The target is a BFN domain-containing protein from Bacillota.

Target sequence: MIPVKVKEIAFDIAMNPVLLLTDEAGKRLLPIWIGPFEAHSIALALEGVSIGRPLTHDLLKSVCEQLGAEVKSVVITDVRDGTYYAELHLKINDREAIIDARPSDAVALALRTVSPIYITEKVADYALTPEELYSPETEEARILRLPEEKKLH

Starting minibinder sequence: NELEELFEAAEKAAEWLSVFFEEDYKDIKDPEQKKKYLKLYFKFLKQILEILEKRLEEIEKKEKKKKKQ

The predicted pose of the binder on its target:
């Protein structure tokens, strides 16, 4: 299990929102394409912006709290055909529970609960250096590289 | 064609930016939180504008190279 943190929400050249996760050293970046509402939610949490009313992921945090479920960690466990999978690792009273989740929802919750985020070694193999991510092989432009056409465009 | 793709990217960016102004800003009561929200919005505006302007500049450079050849 490799610890990561959210670096930022970025955009590819087609303006699809991208969640950038980074290792603790800041040397590798894992791009995950996500939806606009989830990107907005993550951006608010990352920057500490409060709306004053609960949005979806704020409500999810409150439901966990009211039911006595502690978010111990979030793990991005797998990637298959460009799709990433995640798990919420919960402690509920004296029991542990693992819940399948989209990486975007898992990260949005982890930021609100201040819970650690991990990726597996398999997922880490898809991480890129900043030079690989921002500098396509053409030398005249620095843009986010698109991994595959199977994403949200 | 590249101009049509750029216009489609701009439309998608507009959709993303509109998420900021649906109901969220109107619900913020605290002036300090309003300022934080606007700064975040401006941060994304700047990032998006930079990308779109760079793409347009590249299209214009390609057109100038063709005319000089």
């Amino acid at each position: 299990m490799i610890p990561v943190k959210v670096k930022e929400i970025a955009f590819d050249i087609a303006m699809n929102p991208v969640l950038l996760l980074t290792d603790e050293a800041g040397k590798r970046l894992l791009p995950i394409w996500i939806g606009p509402f989830e990107a907005h939610s993550i951006a608010l949490a990352l920057e500490g912006v409060s709306i004053g009313r609960p949005l979806t992921h704020d409500l999810l945090k409150s439901v966990c709290e009211q039911l006595g479920a502690e978010v111990k960690s979030v793990v991005i466990t797998d990637v298959r055909d460009g799709t990433y999978y995640a798990e919420l690792h919960l402690k509920i009273n004296d029991r542990e529970a693992i819940i399948d989740a989209r990486p975007s929802d898992a990260v949005a919750l982890a930021l609100r609960t201040v819970s650690p985020i991990y990726i597996t070694e398999k997922v880490a193999d898809y991480a890129l250096t900043p030079e690989e991510l921002y500098s396509p092989e053409t030398e005249e432009a620095r843009i986010l590289r698109l991994p595959e056409e199977k994403k949200l465009h | 064609n590249e101009l049509e793709e750029l216009f489609e990217a701009a439309e998608k960016a507009a959709e993303w930016l509109s998420v900021f102004f649906e109901e969220d800003y109107k619900d913020i009561k605290d002036p300090e939180q309003k300022k934080k929200y606007l700064k975040l919005y401006f941060k994304f505006l700047k990032q998006i504008l930079e990308i779109l302007e760079k793409r347009l500049e590249e299209i214009e450079k390609k057109e100038k190279k063709k005319k000089k050849q």

All structures and effects on binding described here are a prediction model's estimates, not measurements.

The first variant is Gln33Ser, in the binder's second helix, where glutamine rests against target Ser50 and hydrogen-bonds to its backbone. No change in binding is expected, and the starting design remains the incumbent. The shorter serine only grazes target Val49 and Ser50, suggesting that the hydrogen bond is dispensable.

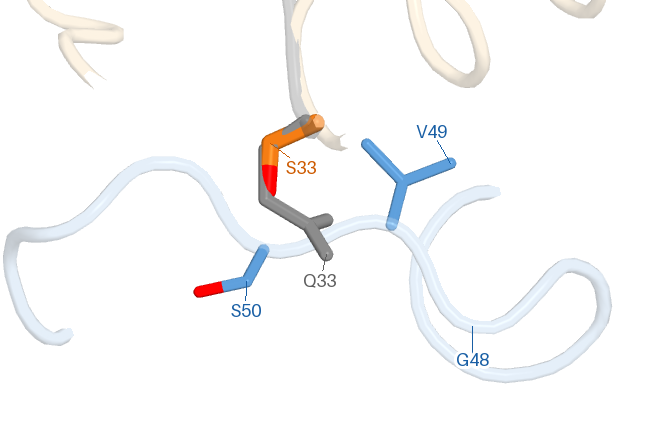
Gln33Ser beside target Gly48, Val49 and Ser50, with the old side chain gray, the new one orange and target residues blue. Throughout, dashed lines are the polar contacts of just the one model drawn; the text goes by what most predictions agree on, which may be fewer bonds.

Gln33Asn/Leu40Phe alters the same glutamine and a second-helix leucine that lies against target Ala43, Leu44 and Glu47. It underperforms in silico. Asparagine hardly reaches Ser50, while phenylalanine extends to target Val49. The pose shifts and binder Phe44 loses target Ile9 and Ala43, possibly because the added ring crowds the interface.

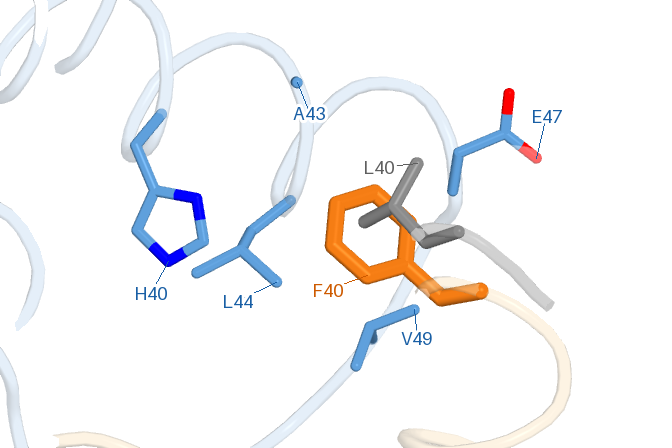
Leu40Phe with target His40, Ala43, Leu44, Glu47 and Val49.

Leu40Phe/Arg55Phe replaces that leucine and a second-helix arginine that touches target Ile13 and hydrogen-bonds to its backbone. The pair is expected to hurt. Phe55 keeps the contact but cannot donate the bond, Phe40 loses target Leu44, and binder Phe44 again leaves target Ile9. Either swap could be responsible.

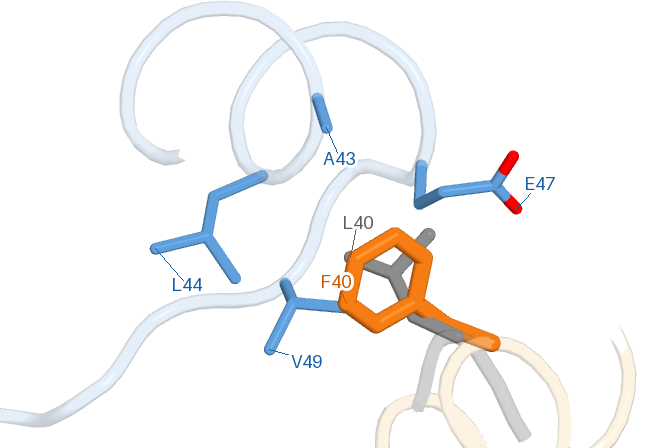
Leu40Phe with target Ala43, Leu44, Glu47 and Val49.

Phe20Thr changes a first-helix residue that leans on target His40. This variant outperforms the starting design in silico and becomes the incumbent. Threonine touches both Phe37 and His40 of the target, and binder Phe21 now reaches His40, although binder Asp24 loses its hydrogen bond there. A smaller side chain may let the binder's helix settle more comfortably against the target's.

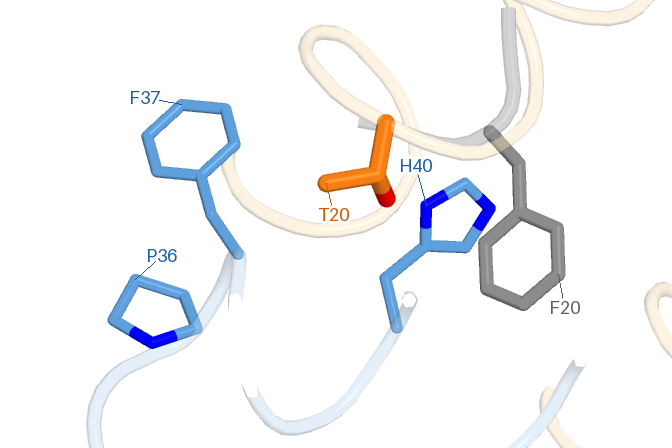
Phe20Thr with target Pro36, Phe37 and His40.

Trp16Phe/Asp24Thr also falls in the first helix. The tryptophan contacts target Phe11, Pro36 and His40 and hydrogen-bonds to the Pro36 backbone, while the aspartate sits against target His40 and Ile51. The swaps are expected to help, and both are carried forward. Phe16 retains Phe11 and Pro36, and Thr24 keeps the aspartate's partners. Binder Gln47 gains contact with target Ala10 and Phe11, including a hydrogen bond to the Phe11 backbone, while binder Asp27 loses a salt bridge to target Arg53. A smaller ring may seat better, or an uncharged threonine may suit Ile51; the two cannot be separated.

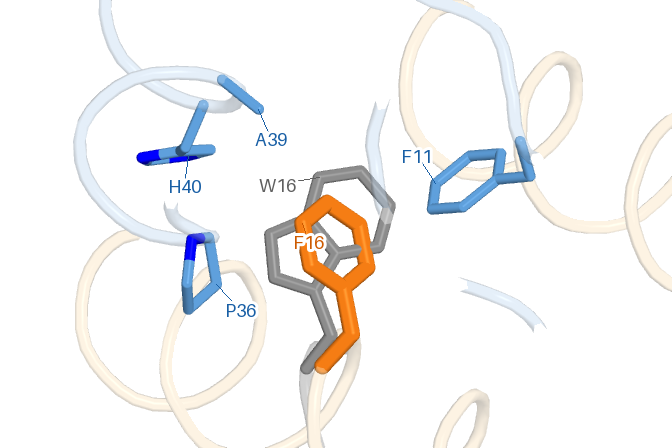
Trp16Phe with target Phe11, Pro36, Ala39 and His40.

Asn1Ser changes the binder's N-terminal residue, which has no stable contact with the target. It performs on a par with the incumbent in silico and is not kept. Serine also stays clear of the target, which probably explains the indifference.

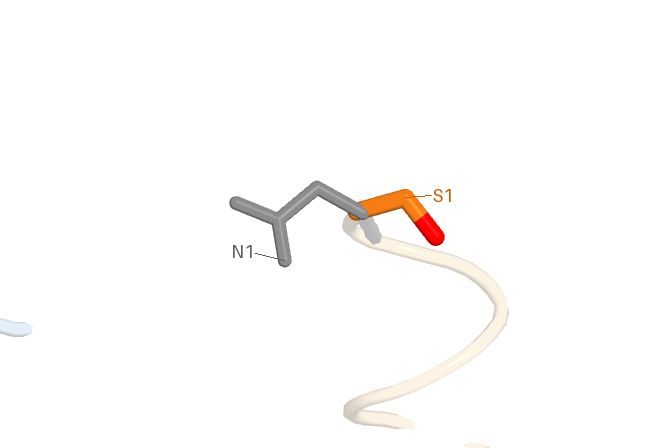
Asn1Ser, with the old binder overlaid on the new pose and no target residue near enough to draw.

In Ala13Gly/Tyr37Thr, the first-helix alanine touches target Met15, and the second-helix tyrosine covers target Leu44 and Val49 while hydrogen-bonding to target His40. The variant underperforms in silico. Glycine only brushes Met15, and threonine keeps just a faint contact with Val49. Both swaps remove nonpolar surface, and glycine may also loosen the helix.

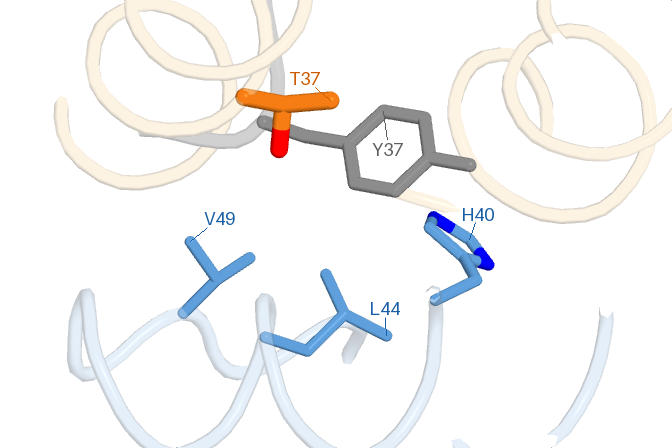
Tyr37Thr with target His40, Leu44 and Val49.

Leu40Phe alone replaces the leucine facing target Ala43, Leu44 and Glu47. It is expected to hurt badly. The ring keeps these partners and adds target Val49, but binder Tyr37 loses Val49, binder Phe44 loses target Ile9, and binder Gln33 loses its hydrogen bond. The likely problem is bulk that disturbs its neighbors, which may also have affected the earlier pairs containing this swap.

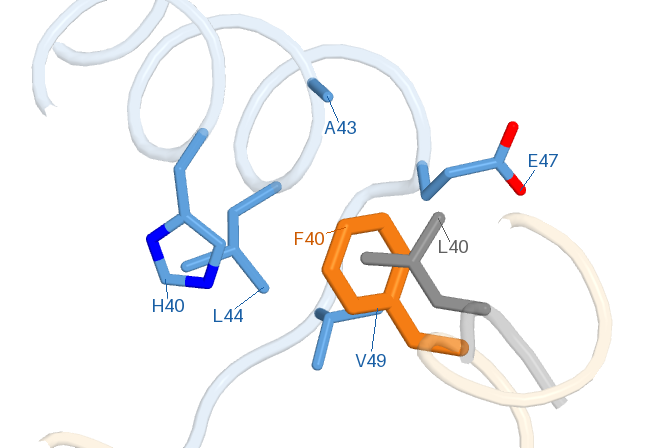
Leu40Phe with target His40, Ala43, Leu44, Glu47 and Val49.

Ala9Ile/Ile48Tyr changes a first-helix alanine touching target Ala14 and a second-helix isoleucine touching target Phe11 and Met15. It underperforms by a wide margin in silico. Ile9 adds Met15 and Tyr48 keeps the same partners, but binder Lys12, Phe16 and Val19 lose target Met15, Phe11 and Phe37, respectively. One or both larger side chains may be prying the first helix away.

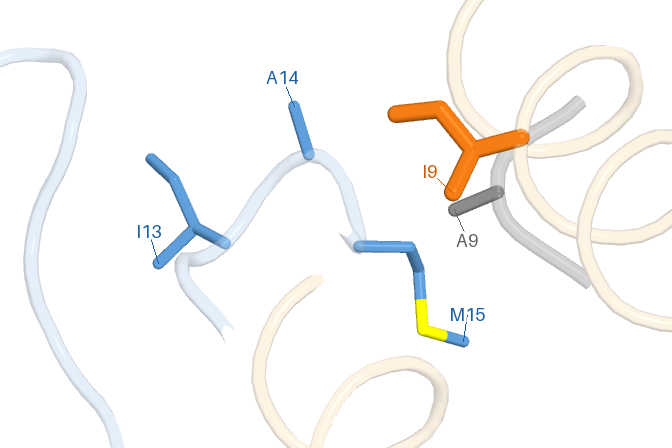
Ala9Ile with target Ile13, Ala14 and Met15.

Ala9Val/Leu40Phe alters the alanine beside target Ala14 and the leucine over target Ala43, Leu44 and Glu47. A large in silico loss follows. Valine adds target Met15 and phenylalanine adds target His40, while binder Lys12 and Ala13 lose Met15 and binder Phe16 loses target Phe11. Since Leu40Phe is strongly unfavorable alone, the effect of valine is uncertain.

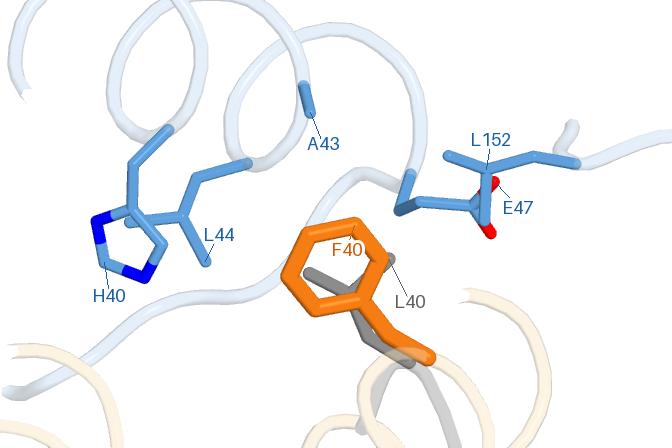
Leu40Phe with target His40, Ala43, Leu44, Glu47 and Leu152.

Ala13Ser/Arg55Lys replaces the alanine against target Met15 and the arginine bonded to the target Ile13 backbone. The pair is expected to hurt considerably. Serine still touches Met15, and lysine still touches Ile13 but forms no hydrogen bond. The cost may come from that missing bond, from placing a hydroxyl against nonpolar methionine, or from both.

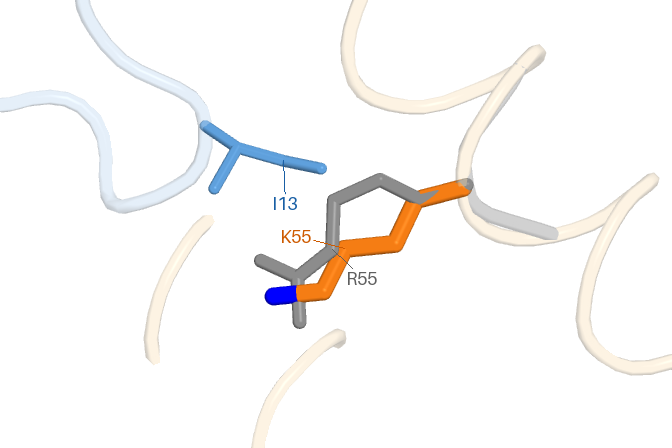
Arg55Lys beside target Ile13, with the old binder overlaid on the new pose.

Ala9Tyr/Phe21His changes first-helix residues that contact target Ala14 and His40, respectively. It underperforms the incumbent in silico. Tyrosine spreads onto target Ile13, where binder Arg55 loses its hydrogen bond, and His21 makes no lasting target contact. Crowding near Ile13 and reduced cover of His40 are both plausible causes.

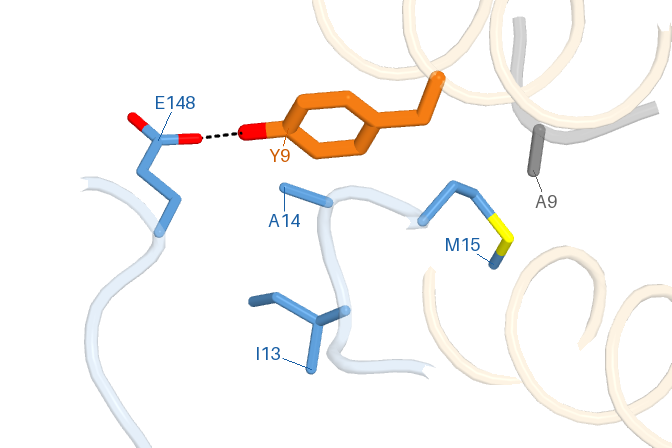
Ala9Tyr with target Ile13, Ala14, Met15 and Glu148.

Leu40Asp/Phe44Tyr alters the leucine on target Ala43, Leu44 and Glu47 and the phenylalanine on target Ile9, Phe11 and Ala43. In silico, it underperforms severely. Aspartate gives up Ala43 and Leu44 and sits close to the like-charged Glu47, so repulsion and lost packing are likely. Tyr44 keeps its contacts, though its hydroxyl may also be unwelcome in this nonpolar patch.

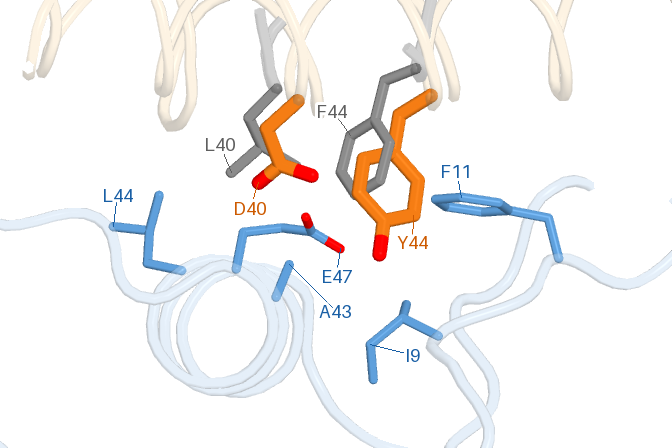
Leu40Asp/Phe44Tyr with target Ile9, Phe11, Ala43, Leu44 and Glu47.

Ala13Gln changes only the alanine that meets target Met15. It is expected to hurt greatly. Glutamine keeps that contact and hydrogen-bonds to the Met15 backbone, yet binder Ala9 loses target Ala14, and binder Lys12 loses both Met15 and its hydrogen bond to target Asn16. Taken with the glycine and serine variants, this suggests a snug site suited to a small, nonpolar, helix-favoring residue.

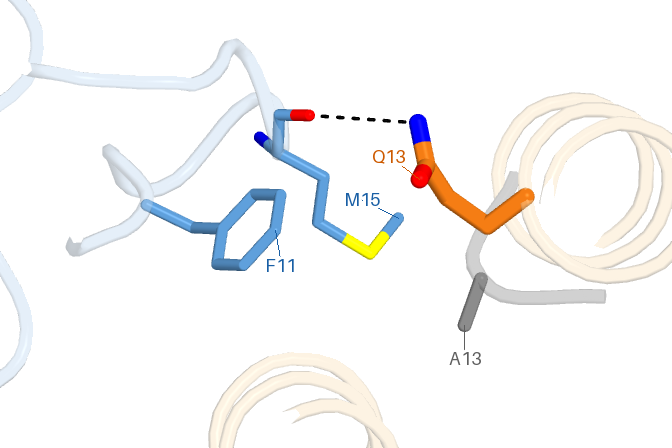
Ala13Gln with target Phe11 and Met15.

Ile28Val/Glu58Ile replaces an isoleucine in the binder's connecting loop, which touches target Ile51, and a second-helix glutamate with no steady partner on the target. The variant outperforms in silico and becomes the incumbent. Valine preserves the Ile51 contact and Ile58 just skims target Thr138. These small differences do not explain the gain, and neither swap can be credited individually.

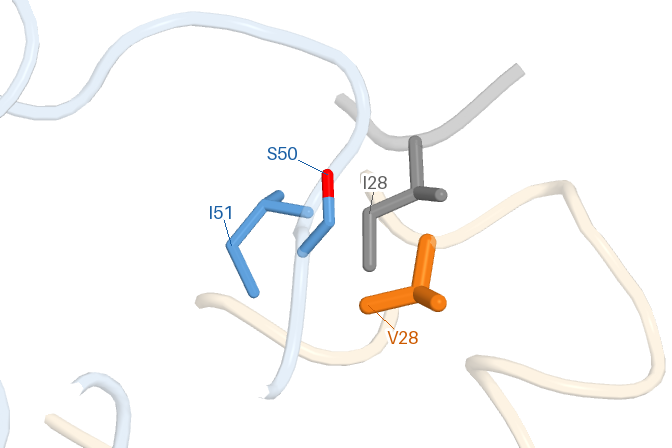
Ile28Val with target Ser50 and Ile51.

Ala13Ser/Phe21Leu changes the residues resting on target Met15 and His40, respectively. It is expected to hurt substantially. Both contacts persist, so the contact pattern offers little explanation. Serine has now appeared in two strongly unfavorable variants, which casts suspicion on it without clearing the leucine.

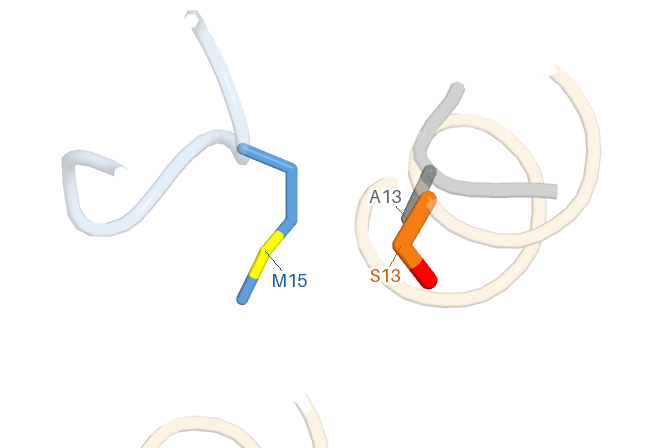
Ala13Ser with target Met15.

Lys36Glu reverses the charge of a second-helix residue that only grazes target Gly48 and Val49. It is expected to make no difference and is not adopted. Glutamate remains marginally in touch with Val49, and binder Gln33 loses its hydrogen bond to target Ser50. Charge seems unimportant at this edge of the interface.

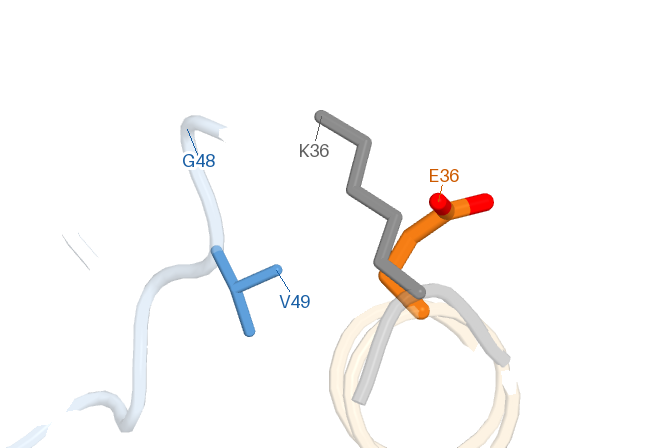
Lys36Glu with target Gly48 and Val49.

The best design carries Trp16Phe/Phe20Thr/Asp24Thr/Ile28Val/Glu58Ile. It far outperforms the starting design in silico, and its interface is predicted with confidence.

Final sequence: NELEELFEAAEKAAEFLSVTFEETYKDVKDPEQKKKYLKLYFKFLKQILEILEKRLEIIEKKEKKKKKQ

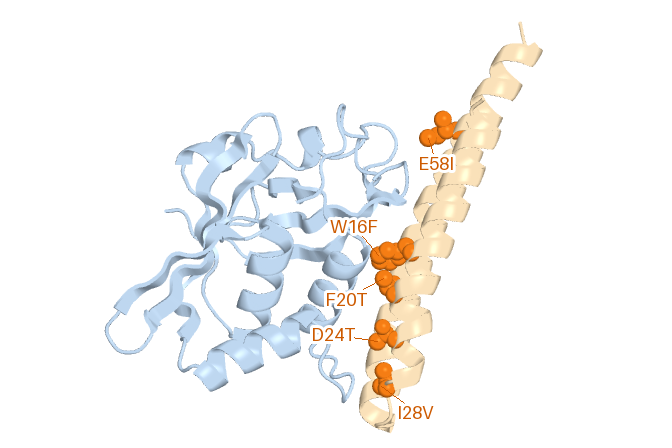
The final complex, with the target pale blue, the binder pale orange and side chains that differ from the start shown as orange spheres.

The predictions favor a closely fitted, largely nonpolar binder face. Around target Phe11 and Met15, they favor alanine at binder position 13 and retain Ala9, Phe16, Phe44, Ile48, Ile51 and Leu52, the last two untested. Along the target helix from Pro36 to Glu47, they favor a small threonine at binder position 20 and leucine at 40, with aromatic Phe21 and Tyr37 kept beside target His40. Compact, uncharged Thr24 and Val28 meet target Ile51, although each arrived with another swap.

The favored design also has polar links from binder Lys12 to target Asn16, Lys43 to target Glu47, and Gln47 and Arg55 to the target backbone at Phe11 and Ile13, none tested in isolation. Binder positions 1, 33 and 36 tolerate the single swaps tried. The predictions argue most clearly against phenylalanine at position 40 and glutamine at 13. On the evidence of paired swaps, they also discourage an acid facing target Glu47, glycine or serine at 13, and added bulk at 9 or 48.